Researcher: The target is a bacterial HPt domain-containing protein: MSTEKIRVAIDPDLQDLIPGFLENRGKDLGKMREALLAEDLEILRSIGHSLKGVGGGYGFHRISEIGAAIETSAKAGDLDSITPQLDNLADYLERLEVVYE

The starting nanobody, numbered sequentially along its chain, is: QVQLVETGGGLVQPGGSLRLSCTASGFLFGIYAMNWVRQAPGKGLEWLSGIGAFSGRKYYADSVKGRFTISRDNAKNTLYLQMNSLQPDDTAVYFCAKTGGFGILVNLDAPGIIWGQGTQVTVSS

Predicted starting complex, target first:
Amino acid sequence: MSTEKIRVAIDPDLQDLIPGFLENRGKDLGKMREALLAEDLEILRSIGHSLKGVGGGYGFHRISEIGAAIETSAKAGDLDSITPQLDNLADYLERLEVVYE
Amino acid sequence: QVQLVETGGGLVQPGGSLRLSCTASGFLFGIYAMNWVRQAPGKGLEWLSGIGAFSGRKYYADSVKGRFTISRDNAKNTLYLQMNSLQPDDTAVYFCAKTGGFGILVNLDAPGIIWGQGTQVTVSS
Repeated sequence: MSTEKIRVAIDPDLQDLIPGFLENRGKDLGKMREALLAEDLEILRSIGHSLKGVGGGYGFHRISEIGAAIETSAKAGDLDSITPQLDNLADYLERLEVVYE
Repeated sequence: QVQLVETGGGLVQPGGSLRLSCTASGFLFGIYAMNWVRQAPGKGLEWLSGIGAFSGRKYYADSVKGRFTISRDNAKNTLYLQMNSLQPDDTAVYFCAKTGGFGILVNLDAPGIIWGQGTQVTVSS
């Protein structure tokens, strides 16, 4: 458990979009947690793939990395690896300090 | 017009229980960690508890651990504090608070903290 913030510089033109972007990540986490309980690998793979693609467009490269890891684990049927990846995503989002430069 | 409004305070006997509510408006409640802080008469602010938006993880100061429970209902934009085994030393104004960022409060002096108006809790015979 870490309280250190993770500073991410985002294009000021995107500032109005960031709250909605983060809200969608919360919805993604909820869906993935439900899918994990149901052992639904396809939902996990699909959302992981989406996170992999969307994170980089905003400058949240760690989100893309976590999304890629979730997608890889889902393709391999490795449900045990997905729980810590979801925790990593939640921890990252809560530690964000977004600055606009 | 970001706003936090606390309710549920009142007078309670020692050993009693109260449930505080904090209703949020003017921002996306579900993406922010939320906190409870109190101020006893003549004292400074004391952070009590926090809850993460994404993790759902709950944090407690040692002074309230085991007696207080924080929770939230994002569909209702509402934060809760269940307070059990109340004692006279729990008498205070109770505030909910949102940081300027997404994590729980670490520093009560940090800029950007949004406070509610507070609700009075009095524990007396």

All structures and outcomes here are computed rather than measured.

Does F54Y, in CDR2, give this binder better affinity for the target than the starting design has?

Modeller: No, predicted affinity is about equal, so Phe54 stays. Its ring lies against the target's Leu22, Gly26, Leu29, Ala90, Leu93 and Glu94. Tyrosine keeps most of this, trading the packing on Leu22 for a hydrogen bond to that residue's backbone. Either ring seems to suit the site.

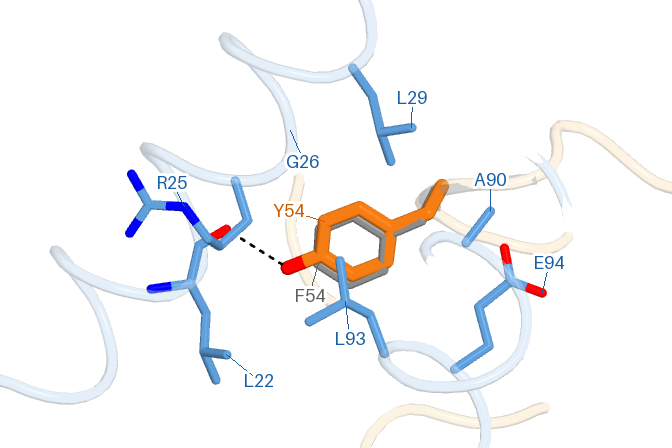
F54Y is shown with the old side chain gray, the new one orange and target residues, including Leu22, Leu29 and Leu93, blue. Each close-up shows one of several predicted models, with close polar atoms joined by dashes; some don't hold up in repeat predictions, and the text doesn't count them.

Researcher: Does the S55H mutant, also in CDR2, still hold onto the target as well as before?

Modeller: No, it is predicted to hold on far less well. The binder's Ser55 hydrogen-bonds to the target's Glu94 through both backbone and side chain. The histidine mutant has no reliable placement, so the contacts cannot explain the size of the drop.

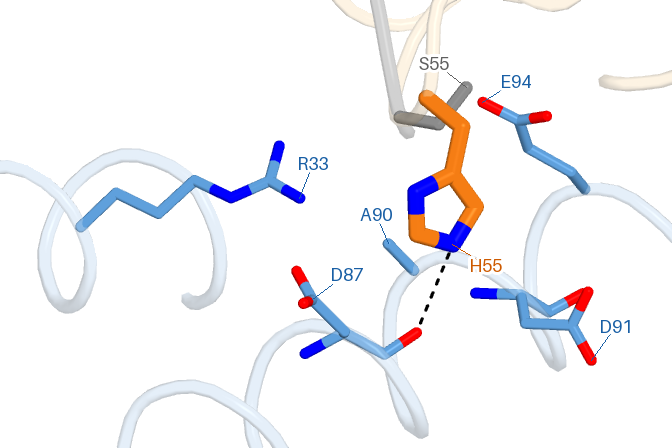
S55H is shown with the target's Arg33, Asp91 and Glu94.

Researcher: Does I31F, in CDR1, weaken binding?

Modeller: Yes, predicted binding falls sharply. The binder's Ile31 nestles against the target's Pro19, Leu22 and Glu23. A bulkier, rigid ring may fit that helical surface poorly, though its position is uncertain.

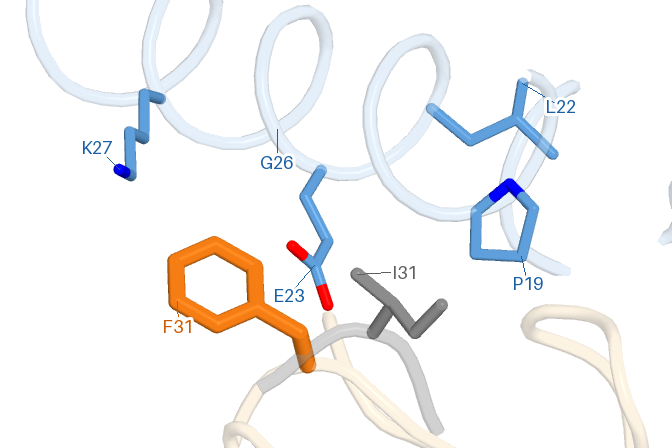
I31F is shown with the target's Pro19, Leu22 and Glu23.

Researcher: Do Y59F in CDR2 and F102Y in CDR3 together give better affinity than the running best has?

Modeller: No, predicted affinity is poorer. The binder's Tyr59 touches the target's Met1, and its Phe102 rests on the target's Leu22 and Leu96. The pair removes one hydroxyl and adds another near those leucines, but without a dependable structure or single replacements, neither can take the blame.

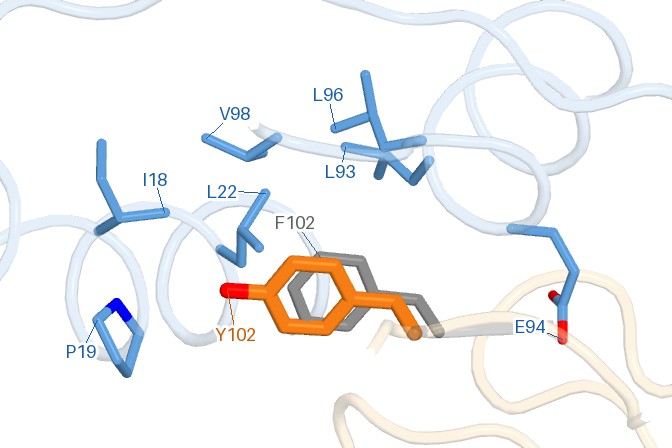
F102Y is shown with the target's Leu22, Leu93 and Leu96.

Researcher: Does the R57E mutant, in CDR2, hold on as well as before?

Modeller: No, its modelled hold is much weaker. The binder's Arg57 has no consistent partner here, so contacts don't explain this. One possibility is that reversing its charge is unfavorable near an acidic stretch of the target.

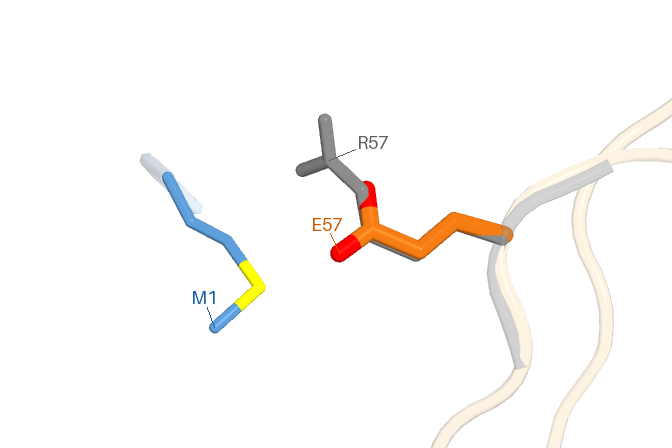
R57E is laid onto the earlier design's pose, with the target's Met1.

Researcher: Does F102V weaken binding?

Modeller: Yes, in the prediction it does. Valine is still hydrophobic, but may be too short to reach the target's Leu22 and Leu96 as phenylalanine does. Its own contacts are unresolved.

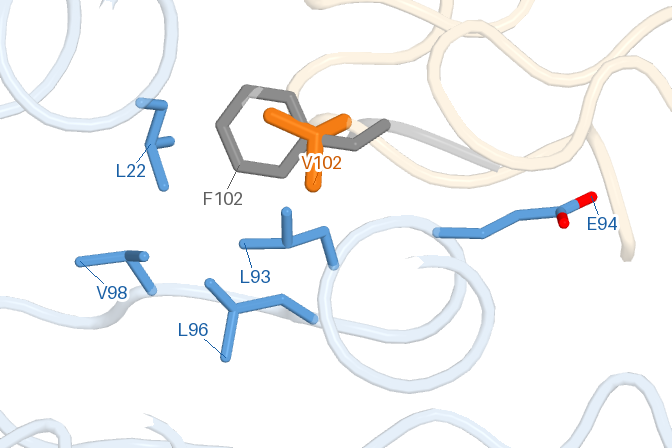
F102V is shown with the target's Leu22, Leu93 and Leu96.

Researcher: Does L28D, in CDR1, improve affinity over the running best?

Modeller: No, computed affinity is poorer. The binder's Leu28 leans on the target's Pro19 and Glu23. The mutant cannot be placed reliably, but aspartate plausibly gives up nonpolar contact while bringing a negative charge near that glutamate.

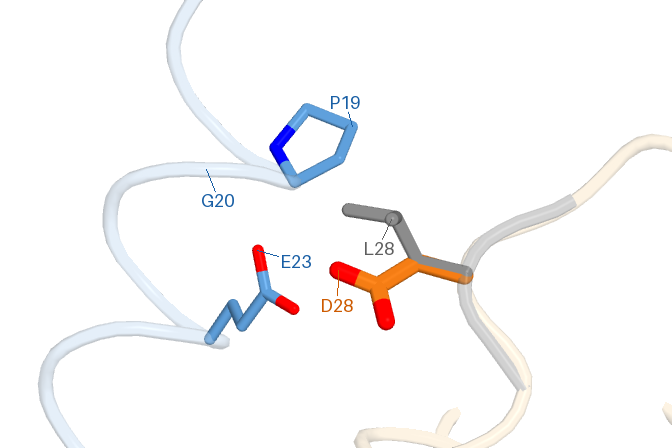
L28D is laid onto the earlier design's pose, with the target's Pro19, Gly20 and Glu23.

Researcher: Does the F102L mutant still hold onto the target as well?

Modeller: Yes, just as well in the prediction, and Phe102 stays. Leucine reaches the same target residues, Leu22 and Leu96. Taken with valine, this suggests that reach matters more here than an aromatic ring.

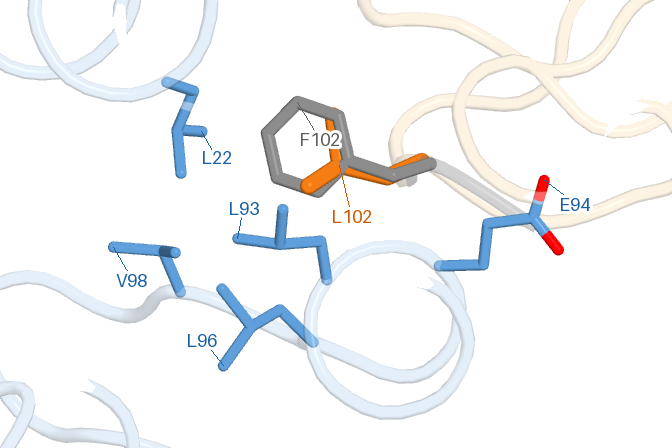
F102L is shown with the target's Leu22, Leu96 and Val98.

Researcher: Does G52R, in CDR2, weaken binding?

Modeller: Yes, it is predicted to. The binder's Gly52 only grazes the target's Glu94. Arginine might seem a natural partner for that glutamate, but no trustworthy arrangement emerges. A long, positive side chain may be hard to accommodate at this point in the loop.

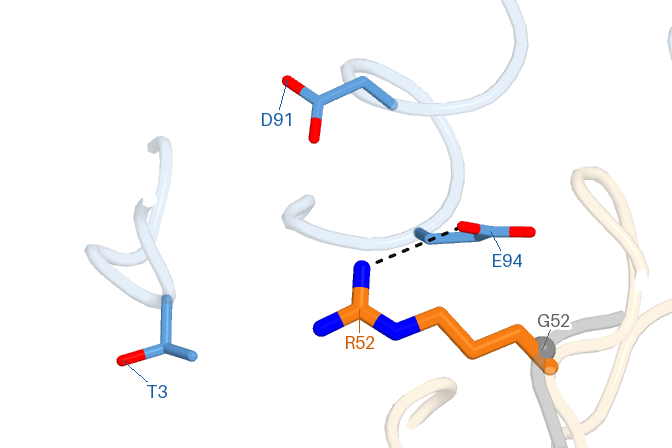
G52R is shown with the target's Thr3, Asp91 and Glu94.

Researcher: Do L28V and S55K together give better affinity than the running best has?

Modeller: No, predicted affinity is far poorer. Valine shortens the side chain that meets the target's Pro19 and Glu23, while lysine removes the hydroxyl that bonds to its Glu94. The new contacts are unclear, and the two effects cannot be separated.

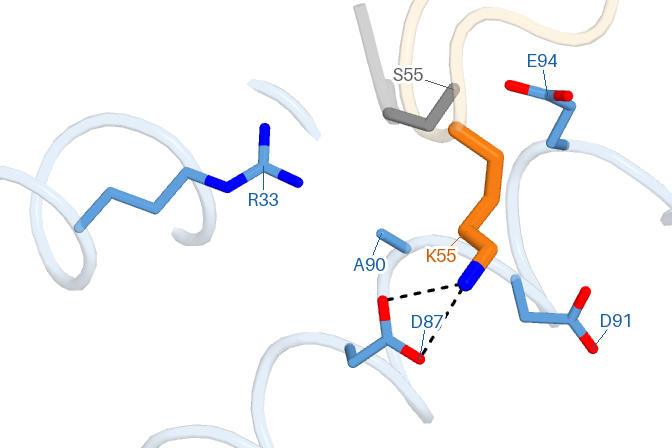
S55K is shown with the target's Arg33, Asp91 and Glu94.

Researcher: Does the I31T mutant keep its hold on the target?

Modeller: No, it is expected to hold on far less well, and it settles into no clear position. Threonine branches like isoleucine but is smaller and polar, so it probably covers the target's Pro19, Leu22 and Glu23 poorly. With phenylalanine also losing, both shape and hydrophobicity seem to count.

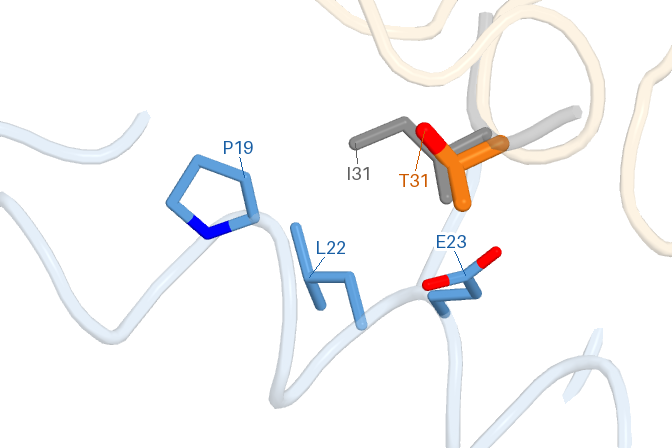
I31T is laid onto the earlier design's pose, with the target's Pro19, Leu22 and Glu23.

Researcher: Do G52D and F102R together weaken binding?

Modeller: No, they greatly strengthen predicted binding, and this mutant becomes the running best. The binder's Arg102 still lies against the target's Leu22, and in place of packing on Leu96 it hydrogen-bonds to the backbones of Leu93 and Leu96. Arginine seems suited to this, with a hydrocarbon stem for packing and a tip that donates bonds to carbonyls.

The binder's Asp52 now presses against the target's Glu94 despite their like charges. Elsewhere, the binder's Ser55 loses its side-chain bond to that glutamate, and its Tyr59 leaves the target's Met1. The gain belongs to the pair, since neither replacement appears alone.

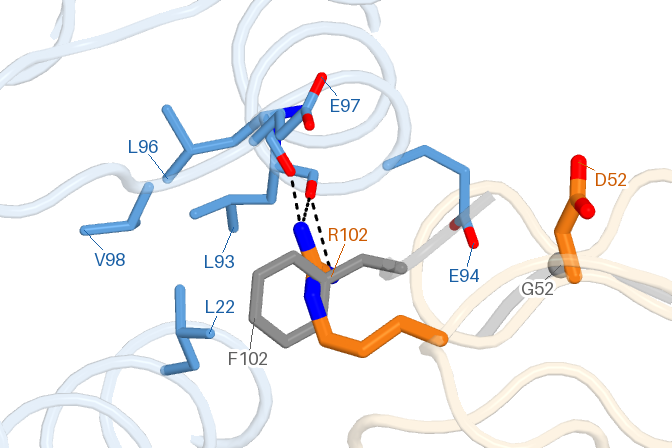
F102R and G52D are shown with the target's Leu22, Leu93, Glu94 and Leu96.

Researcher: Do L28A and F54R give better affinity than this new running best has?

Modeller: No, modelled affinity is far poorer, with no dependable structure. Alanine trims the side chain facing the target's Pro19 and Glu23, and arginine puts a charge where a ring meets its Leu22, Leu29 and Leu93. Either could be costly.

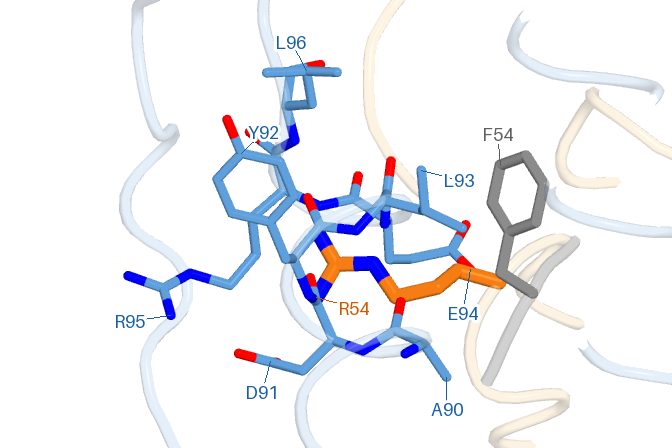
F54R is laid onto the earlier design's pose, with the target's Ala90, Leu93 and Glu94.

Researcher: Does the mutant with F54Q and R102Y hold on as well as before?

Modeller: No, its predicted hold is much weaker, and its placement is uncertain. Glutamine offers a polar group to the largely nonpolar site of the binder's Phe54. Tyrosine is unlikely to reproduce arginine's bonds to the backbones of the target's Leu93 and Leu96. Each one's share of the loss is unknown.

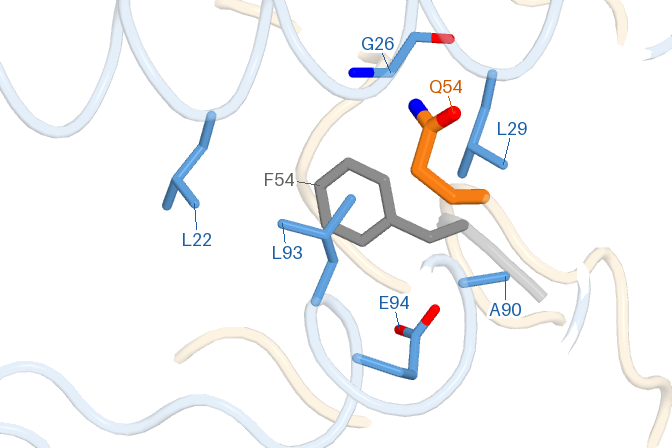
F54Q is laid onto the earlier design's pose, with the target's Leu22, Leu29 and Leu93.

Researcher: Does A53Y, in CDR2, weaken binding?

Modeller: Yes, severely, according to the prediction. The binder's Ala53 makes a backbone hydrogen bond to the target's Glu94. With the loop that close, there may be no room for a large ring, although the mutant's structure is too uncertain to show a clash.

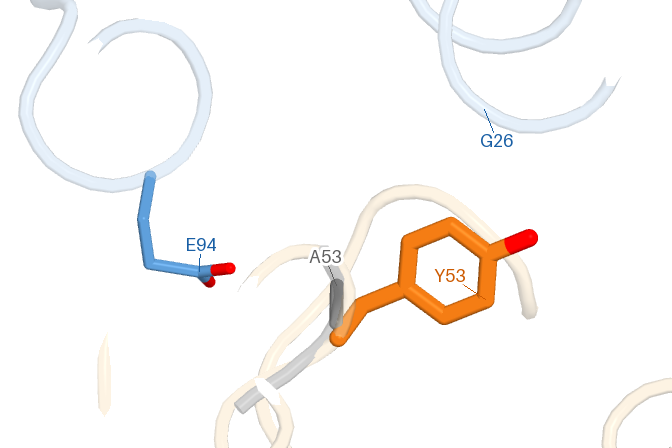
A53Y is shown with the target's Gly26 and Glu94.

Researcher: Does G56L, in the same loop, give better affinity than the running best has?

Modeller: Yes, predicted affinity is better, and the replacement is carried forward. The binder's Gly56 has no lasting contact with the target, whereas leucine reaches the target's Arg33. The added packing, perhaps along that arginine's nonpolar stem, is the likely benefit.

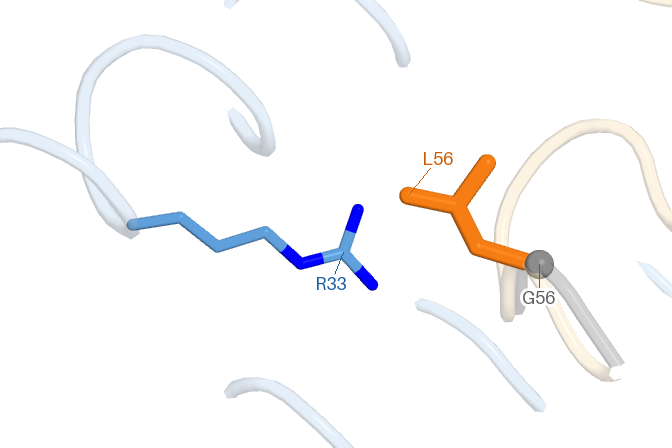
G56L is shown with the target's Arg33.

Researcher: Does the D52K mutant still hold onto the target as well?

Modeller: No, it is predicted to hold on less well, so Asp52 stays. Lysine still touches the target's Glu94, the like-charge pairing disappears, and the binder's Ser55 regains its side-chain bond to that glutamate. All of that looks favorable, so these contacts don't account for the loss.

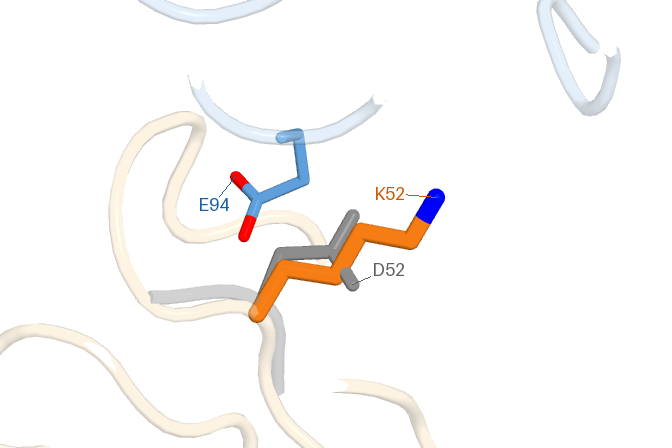
D52K is shown with the target's Glu94.

Researcher: Does S55R weaken binding?

Modeller: No, it strengthens predicted binding and joins the running best. Serine at this stage bonds to the target's Glu94 only through its backbone. Arginine keeps that bond, lies along the target's Ala90, Asp91 and Glu94, and forms a salt bridge with Asp91. Its reach and charged tip probably explain the gain. The histidine and lysine mutants come from a different background, and lysine is paired with L28V, so they aren't direct comparisons.

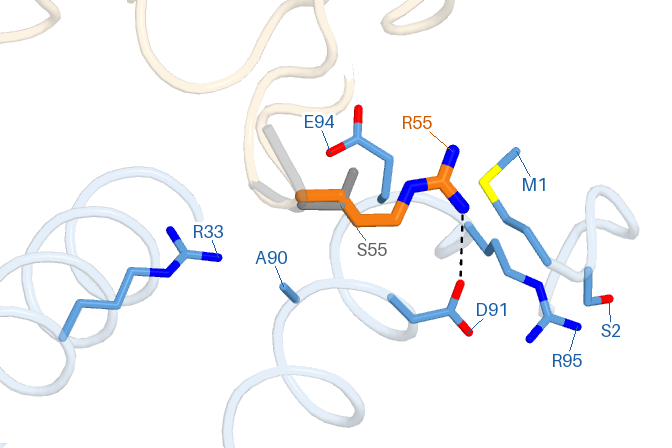
S55R is shown with the target's Ala90, Asp91 and Glu94.

Researcher: Which design is best overall?

Modeller: The one carrying G52D, S55R, G56L and F102R. It has a confidently modelled interface and is predicted to bind far better than the start. Its sequence is: QVQLVETGGGLVQPGGSLRLSCTASGFLFGIYAMNWVRQAPGKGLEWLSGIDAFRLRKYYADSVKGRFTISRDNAKNTLYLQMNSLQPDDTAVYFCAKTGGRGILVNLDAPGIIWGQGTQVTVSS

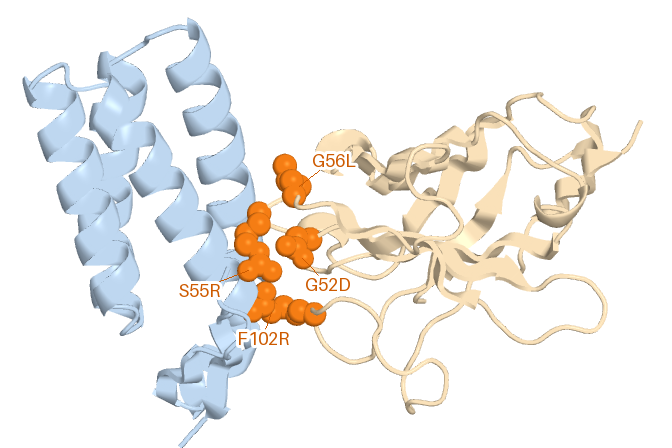
The whole final complex is shown with the target pale blue, the binder pale orange and the side chains that differ from the start as orange spheres.

Researcher: What does this target want from a binder?

Modeller: The predictions favor hydrophobic packing on its helices, supported by polar bonds. Binder position 54 suits an aromatic ring, phenylalanine or tyrosine, among the target's Leu22, Leu29 and Leu93. In CDR1, Leu28 and Ile31 cover the target's Pro19 and Glu23.

Binder position 102 seems to need enough length to reach the target's Leu22. Arginine adds bonds to the target's backbone there and is favored together with the binder's Asp52. In CDR2, the backbones of positions 53 to 55 anchor the target's Glu94. In this setting, the binder's Arg55 pairs with the target's Asp91, its Leu56 can pack against the target's Arg33, and its Arg57 ends up touching the target's Met1.

On the binder, the predictions disfavor aspartate at 28, phenylalanine or threonine at 31, long positive side chains at 52, tyrosine at 53, histidine at 55, glutamate at 57 and valine at 102. Polar replacements for the ring at 54 also fare badly, though they appear only in pairs. Charge matching alone is a poor guide: beside the same target glutamate, the favored design has a positive side chain at 55 and a negative one at 52.